# Designing a nanobody against a HARE-type helix-turn-helix domain

The target was an HTH HARE-type domain-containing protein from Bacillaceae, possibly a single domain of it.

Target sequence: MAKKTYAIQLLKMVKDSKKAISYEQAAKSLKASNPQLQDTTKNTLGIKNILERFVEIGTMSKTKAGNYK

Starting nanobody (VHH): QVQLVESGGGLVQPGGSLRLSCVASGFSTDPETRRVQGWFRQAPGKEREGLSLIEDSPNPFTSYSDSVKGRFTISRDNAKNTVYLQMNSLKPEDTAVYYCVALEFSGVITLLYWGQGTQVTVSS

The two are predicted to dock like this:
Amino acid sequence: MAKKTYAIQLLKMVKDSKKAISYEQAAKSLKASNPQLQDTTKNTLGIKNILERFVEIGTMSKTKAGNYK
Amino acid sequence: QVQLVESGGGLVQPGGSLRLSCVASGFSTDPETRRVQGWFRQAPGKEREGLSLIEDSPNPFTSYSDSVKGRFTISRDNAKNTVYLQMNSLKPEDTAVYYCVALEFSGVITLLYWGQGTQVTVSS
């Protein structure tokens, strides 16, 4: 079975949120929507790194508290 | 090692259309590596703007910025390692250098690659 990236799903999730969210909140929501995605430290770090790349390229921004929007 | 080469830019009148292509080479051959590709642009004196992203998968998710939604369409040809941006109903404010981008995801590592850009000018 081919493995999904989740990157664009994460982007839509953050952009649809009314308030900025942390990477832990984003990971929790993604895992809730994708039960096959295991709740591991590696998967949560992977999600954080995706969010950071989106900040780097300008599709997201970070608040002073370190949350994503 | 990864190279992204854009083509298809040029001069077009308002209301016109252009189709950009981005040919990629040197991507990881690891079957666990996943990719997102897309398009950004930067006009003189402005911040870089993300336009559209597409998954490298059979039924890909896509995203579009509000500024181009409904006018631009992203697509991918897996056999050619090529991503396209069909740009319709072009406006002078679409004038910019357009960049192809790729993200490769391998475990916790995310790698980012940029093309060198292609100029699009929309003017009477």

The site was largely helical, with hydrophobic target residues I8, I50, F54 and I57 among charged ones such as K3, K4, R53 and E56. All three of the nanobody's binding loops, CDR1 to CDR3, touched it, as did part of the framework. Numbering is sequential along each chain and follows no antibody scheme.

Every structure and binding outcome here was computed, and none was measured. Each round mutated the template, meaning the best nanobody so far, and was compared with it. Only improved variants were carried forward.

## Round 1: R35I

R35I replaced a CDR1 arginine that only grazed target T5. Predicted affinity stayed about the same. Isoleucine also just brushed that residue, suggesting that this position contributed little to the interface.

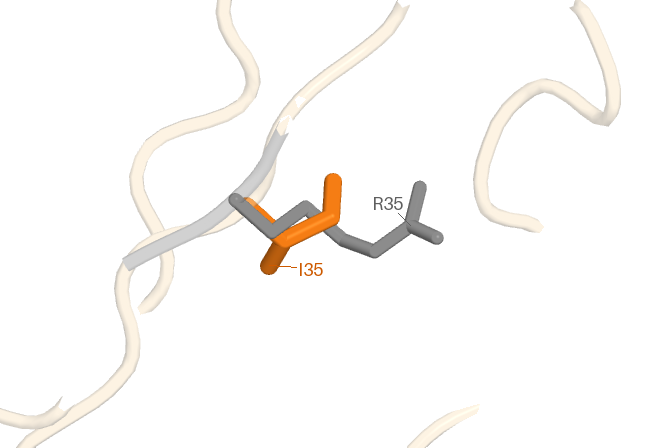
R35I, with the old side chain gray and the new one orange; target residues, blue in the close-ups, are too distant to appear here. Each close-up shows one of several predicted models, with close polar atoms joined by dashes; only those that persist from model to model count as bonds in the text.

## Round 2: R34K

In CDR1, R34K replaced an arginine that lay against target K3 and T5 and hydrogen-bonded to the K3 backbone. Modelled binding hardly changed. Lysine lost the bond but packed along target K3, K4 and T5, so the arginine appeared replaceable.

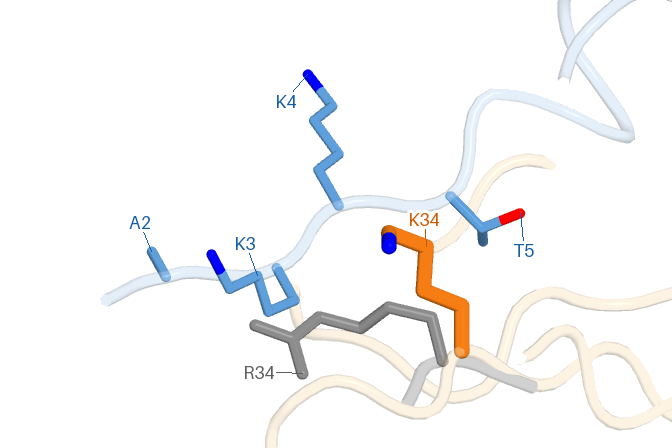
R34K beside target A2, K3, K4 and T5.

## Round 3: F105Y

F105Y added a hydroxyl to a CDR3 ring that rested on target T5, A7 and I50. The mutation was predicted to boost binding greatly, and this variant became the template.

Tyrosine packed against target Y6, A7 and I50 and hydrogen-bonded to the backbone of Y6 and A7. Backbone groups near the start of a helix often lack partners, so the hydroxyl probably anchored the ring by supplying one. Elsewhere, framework G50 gained a backbone hydrogen bond with target I57.

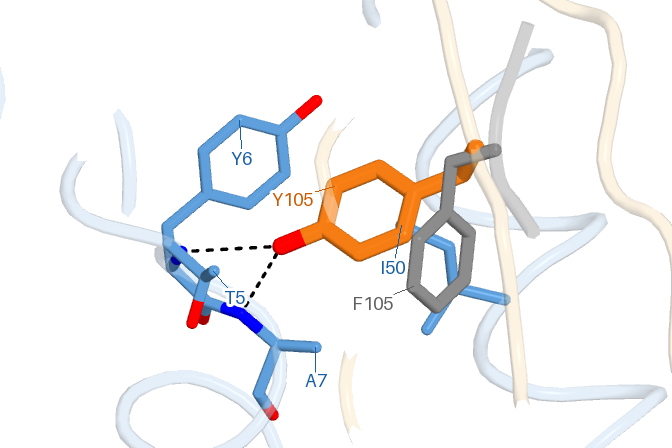
F105Y among target T5, Y6, A7 and I50.

## Round 4: L53F/T62H/L112G

L53F/T62H/L112G altered two loops. In CDR2, L53 had contacted target I8 and F54, while T62 skimmed target I8. In CDR3, L112 had covered target R53, E56 and I57. Predicted affinity decreased sharply.

The pose shifted, with binder F53 now on target I57 and T59, binder H62 without a steady partner, and binder G112 scarcely reaching target R53. Lost leucine packing was a plausible cause, although the mutations' effects could not be separated.

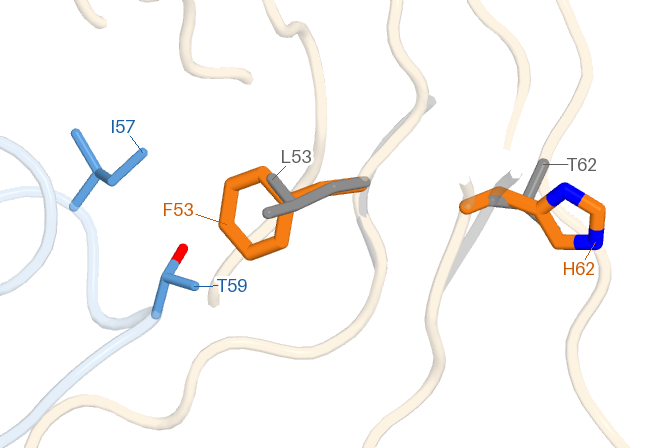
L53F and T62H near target I57 and T59, with the old binder overlaid on the new pose.

## Round 5: T62A

T62A trimmed the CDR2 threonine that lightly touched target I8. A large decrease in predicted affinity followed. Alanine grazed target K12, and the local contacts did not explain the drop. The effect may have been indirect, since framework G50 lost its backbone hydrogen bonds with target I57 and G58, and binder L53 left target F54.

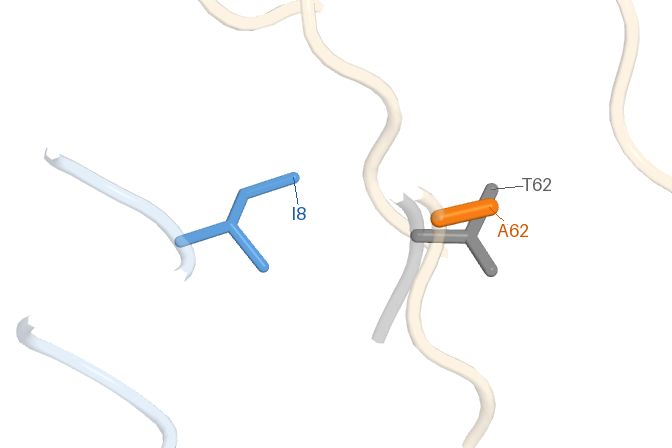
T62A near target I8.

## Round 6: L112Q

L112Q put a polar amide in place of the CDR3 leucine lying across target R53, E56 and I57. It was predicted to diminish binding. In a shifted pose, glutamine kept touching target R53 and hydrogen-bonded to E56, but lost I57. The new bond apparently could not repay the hydrophobic contact, which glycine had also given up in round 4.

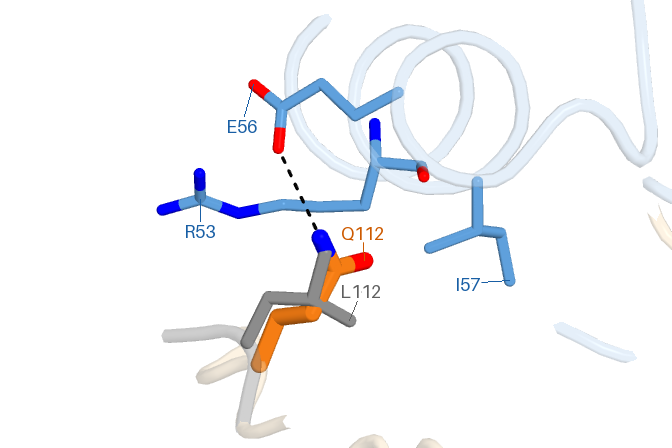
L112Q beside target R53, E56 and I57.

## Round 7: S57G/F61Y/Y105F

S57G/F61Y/Y105F joined two CDR2 mutations to a reversal of round 3. Binder S57 had no stable contact, F61 leaned on target I8, and Y105 bonded to the backbone of target Y6 and A7. Computed affinity fell steeply.

Binder G57 remained unengaged and Y61 touched target I8 and Q9, while F105 lacked the backbone bonds. Given round 3, the missing hydroxyl was the likeliest cause, though the other mutations may have contributed.

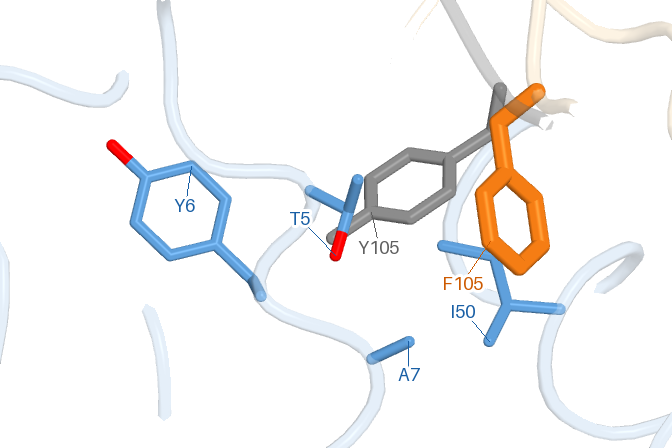
Y105F among target T5, Y6, A7 and I50.

## Round 8: G107S

G107S added a side chain where CDR3 passed lightly over target K42 and G46. The prediction showed no real change in binding. Serine only brushed target K42 and N43, consistent with a peripheral position, and the loss of nearby backbone bonds from binder V108 and T110 carried no evident net cost.

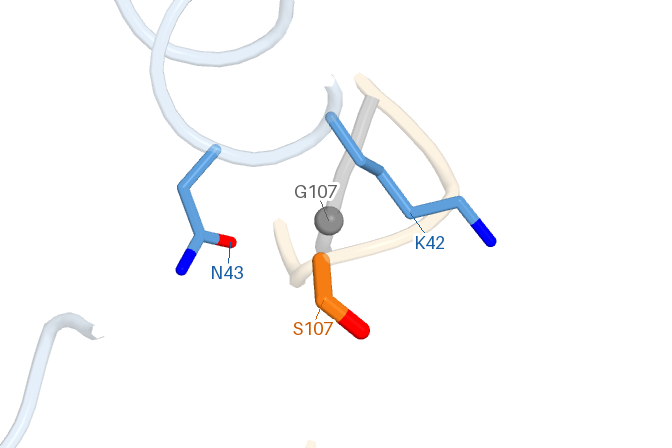
G107S near target K42 and N43.

## Round 9: E55D

E55D shortened a CDR2 glutamate that touched and hydrogen-bonded to target T5. Predicted binding held steady. Aspartate packed against target T5 and I8 without the bond, which was perhaps worth little or was offset by the added contact.

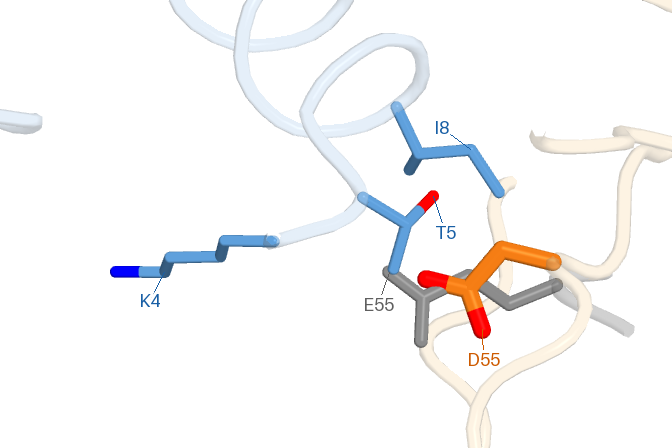
E55D beside target K4, T5 and I8.

## Round 10: T110S

T110S removed a methyl group from a CDR3 threonine that sat against target N49 and I50 and used its backbone to hydrogen-bond to target R53. Predicted affinity increased, and the mutation entered the template.

Serine kept the backbone bond and added a side-chain bond to the same arginine. The pose shifted, bringing binder F61 onto target L11 and K12, and binder L103 onto target F54. The smaller side chain may have let the two surfaces settle together more comfortably.

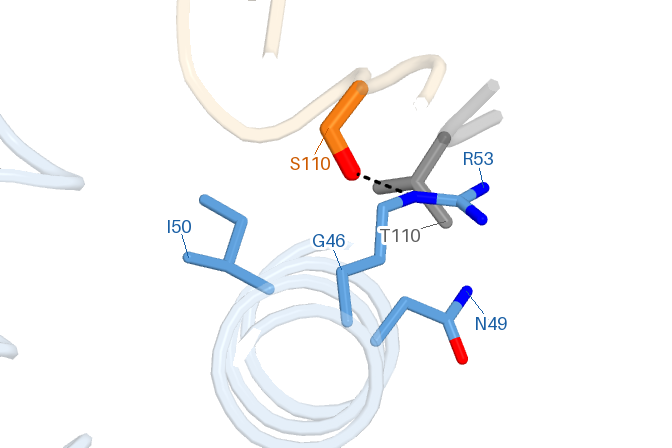
T110S with target G46, N49, I50 and R53.

## Round 11: V36L/E55S/L111G

V36L/E55S/L111G changed one residue in each CDR. Binder V36 and E55 both contacted target I8, whereas L111 hardly reached target R53. The combination was predicted to boost binding, so all three mutations were carried forward.

Binder L36 spanned target I8 and F54, while S55 and G111 made only glancing contacts. Binder Y105 now bonded to the backbone of target K4. Leucine plausibly filled the hydrophobic patch better, but no variant isolated its contribution.

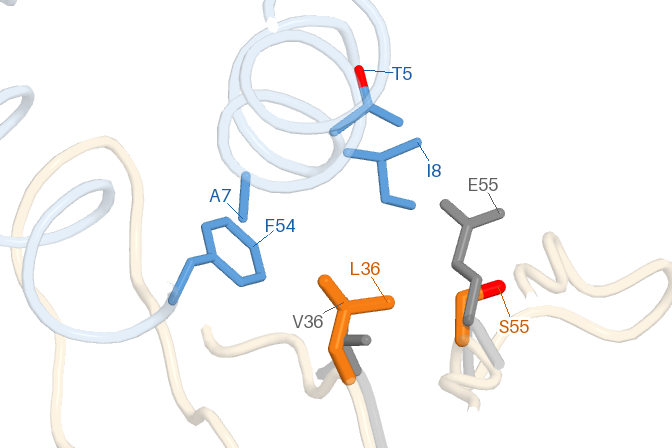
V36L and E55S with target T5, A7, I8 and F54.

## Round 12: V108L

V108L enlarged a CDR3 valine nestled among target Y6, N43, G46 and I47. Modelled affinity was essentially unchanged, so valine stayed. Leucine kept those contacts and reached target L37, suggesting spare room but little reward for filling it.

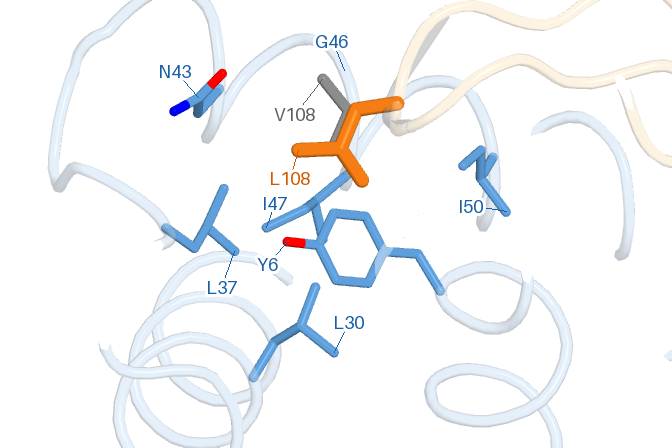
V108L among target Y6, L37, N43, G46 and I47.

## Round 13: S110W

S110W placed a bulky ring where the CDR3 serine bonded to target R53 through both backbone and side chain. This was predicted to diminish binding severely. Tryptophan lay against the arginine without hydrogen-bonding to it, and binder V108 lost target N43 and I47. The bulk probably pushed the loop away from the helix.

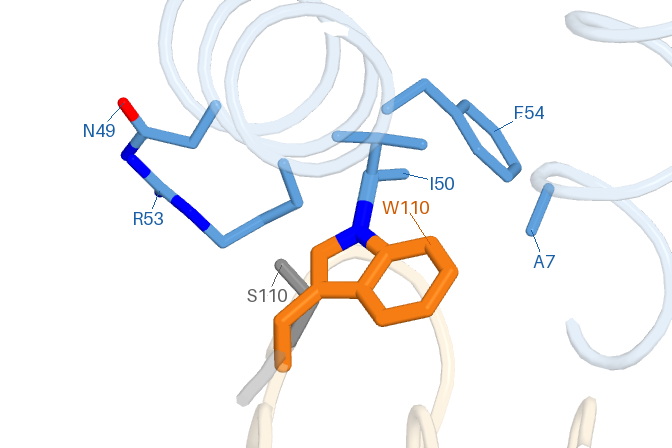
S110W with target A7, N49, I50, R53 and F54.

## Round 14: F61R

F61R swapped a charged side chain for the CDR2 ring covering target I8, L11 and K12. Predicted affinity decreased. Arginine merely grazed target I8, and binder L53 lost target F54. A flexible cation was presumably a poor match for a hydrophobic patch bordered by lysine.

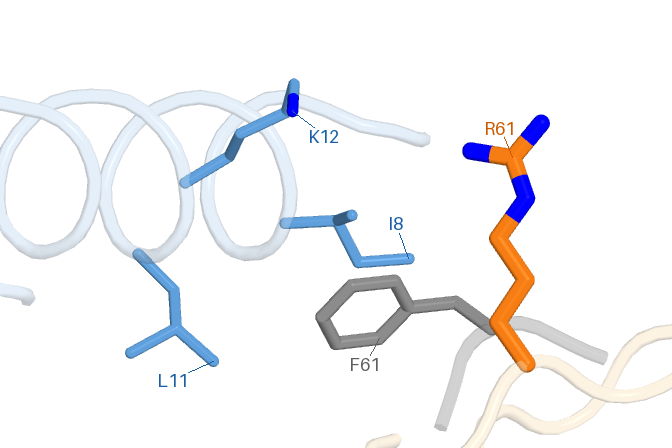
F61R beside target I8, L11 and K12.

## Round 15: G111D

G111D introduced an acid at a CDR3 glycine in marginal contact with target R53. Computed binding remained level. Aspartate formed no salt bridge and scarcely touched the arginine, a reminder that nearby opposite charges need not pair.

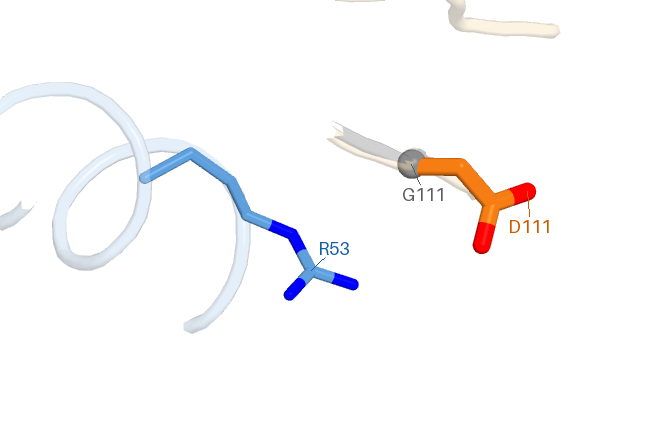
G111D near target R53.

## Round 16: L103I/G107E/S110D

L103I/G107E/S110D fell entirely within CDR3. Binder L103 had rested on target R53 and F54, G107 had skimmed target K3, Y6 and I50, and S110 had bonded to target R53. Predicted affinity dropped far below the template's.

Binder E107 gained a salt bridge with target K3, but I103 kept only target F54 and D110 had no lasting contact. Losing the hold on target R53 likely mattered, though no single mutation could be blamed.

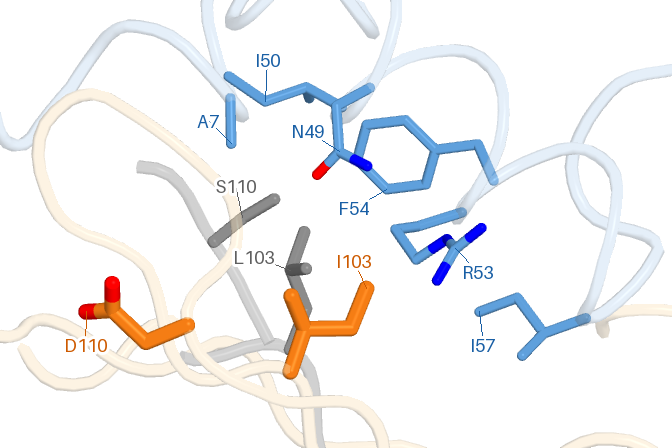
L103I and S110D with target N49, I50, R53, F54 and I57.

## Round 17: S55D/F61Y/S110A

S55D/F61Y/S110A altered CDR2 and CDR3. Binder S55 had brushed target I8, F61 had covered target I8, L11 and K12, and S110 had bonded to target R53. Together, the mutations were predicted to diminish binding.

Binder D55 packed against target I8 and Y61 preserved the ring's contacts, but A110 traded its bonds to target R53 for a backbone bond to target N49. Losing the serine hydroxyl was a reasonable explanation, although S110A was not tested alone.

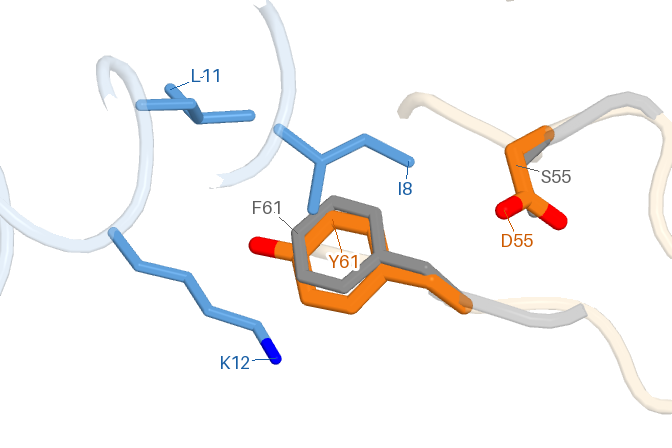
F61Y and S55D beside target I8, L11 and K12.

## Round 18: E32D

E32D shortened a CDR1 glutamate that formed a salt bridge with target K4. There was no appreciable change in predicted affinity. Aspartate only grazed target K3 and K4, so the bridge seemed dispensable, as surface ion pairs competing with water often are.

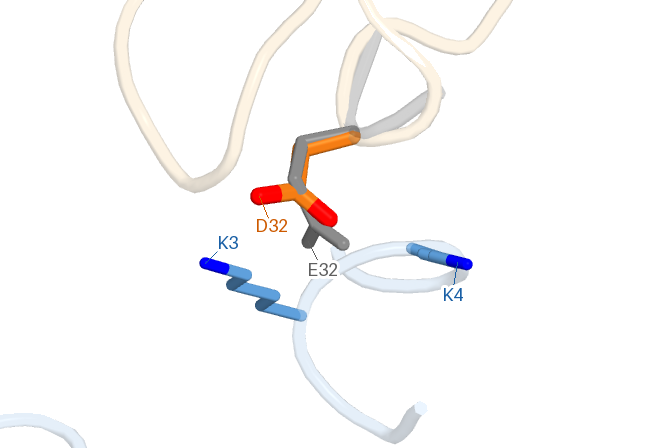
E32D near target K3 and K4.

## The best design and what this target wants

The best design was the round 11 variant, carrying V36L/E55S/F105Y/T110S/L111G. It was predicted to bind far better than the start, and its interface was modelled with confidence.

Final sequence: QVQLVESGGGLVQPGGSLRLSCVASGFSTDPETRRLQGWFRQAPGKEREGLSLISDSPNPFTSYSDSVKGRFTISRDNAKNTVYLQMNSLKPEDTAVYYCVALEYSGVISGLYWGQGTQVTVSS

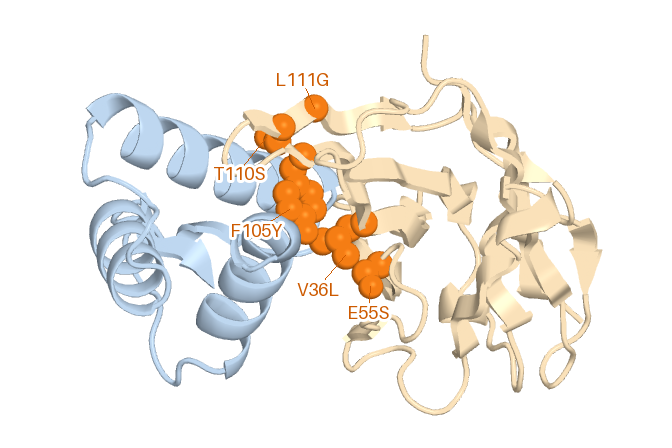
The final complex, with the target pale blue, the binder pale orange and side chains that differ from the start as orange spheres.

The predictions favored two hydroxyl anchors in CDR3: tyrosine at 105, bonding to the backbone at the start of the target's first helix, and a small serine at 110, bonding to target R53.

Around these, they favored hydrophobic cover, with an aromatic ring at binder position 61 over target I8, L11 and K12, and leucine at binder position 112 against target I57. In the best model, binder leucines 36, 53 and 103 gathered around target F54, V108 lay between target Y6 and I47, and framework G50 paired with the backbone of target I57 and G58. Threonine was preferred at binder position 62 despite making little direct contact.

Binder positions 32, 34, 35, 55, 107, 108 and 111 tolerated the single mutations tried. The predictions disfavored removing the hydroxyl at 105, adding bulk at 110 or losing its hydrogen bonds, trimming T62, and replacing F61 or L112 with a charged or strongly polar side chain.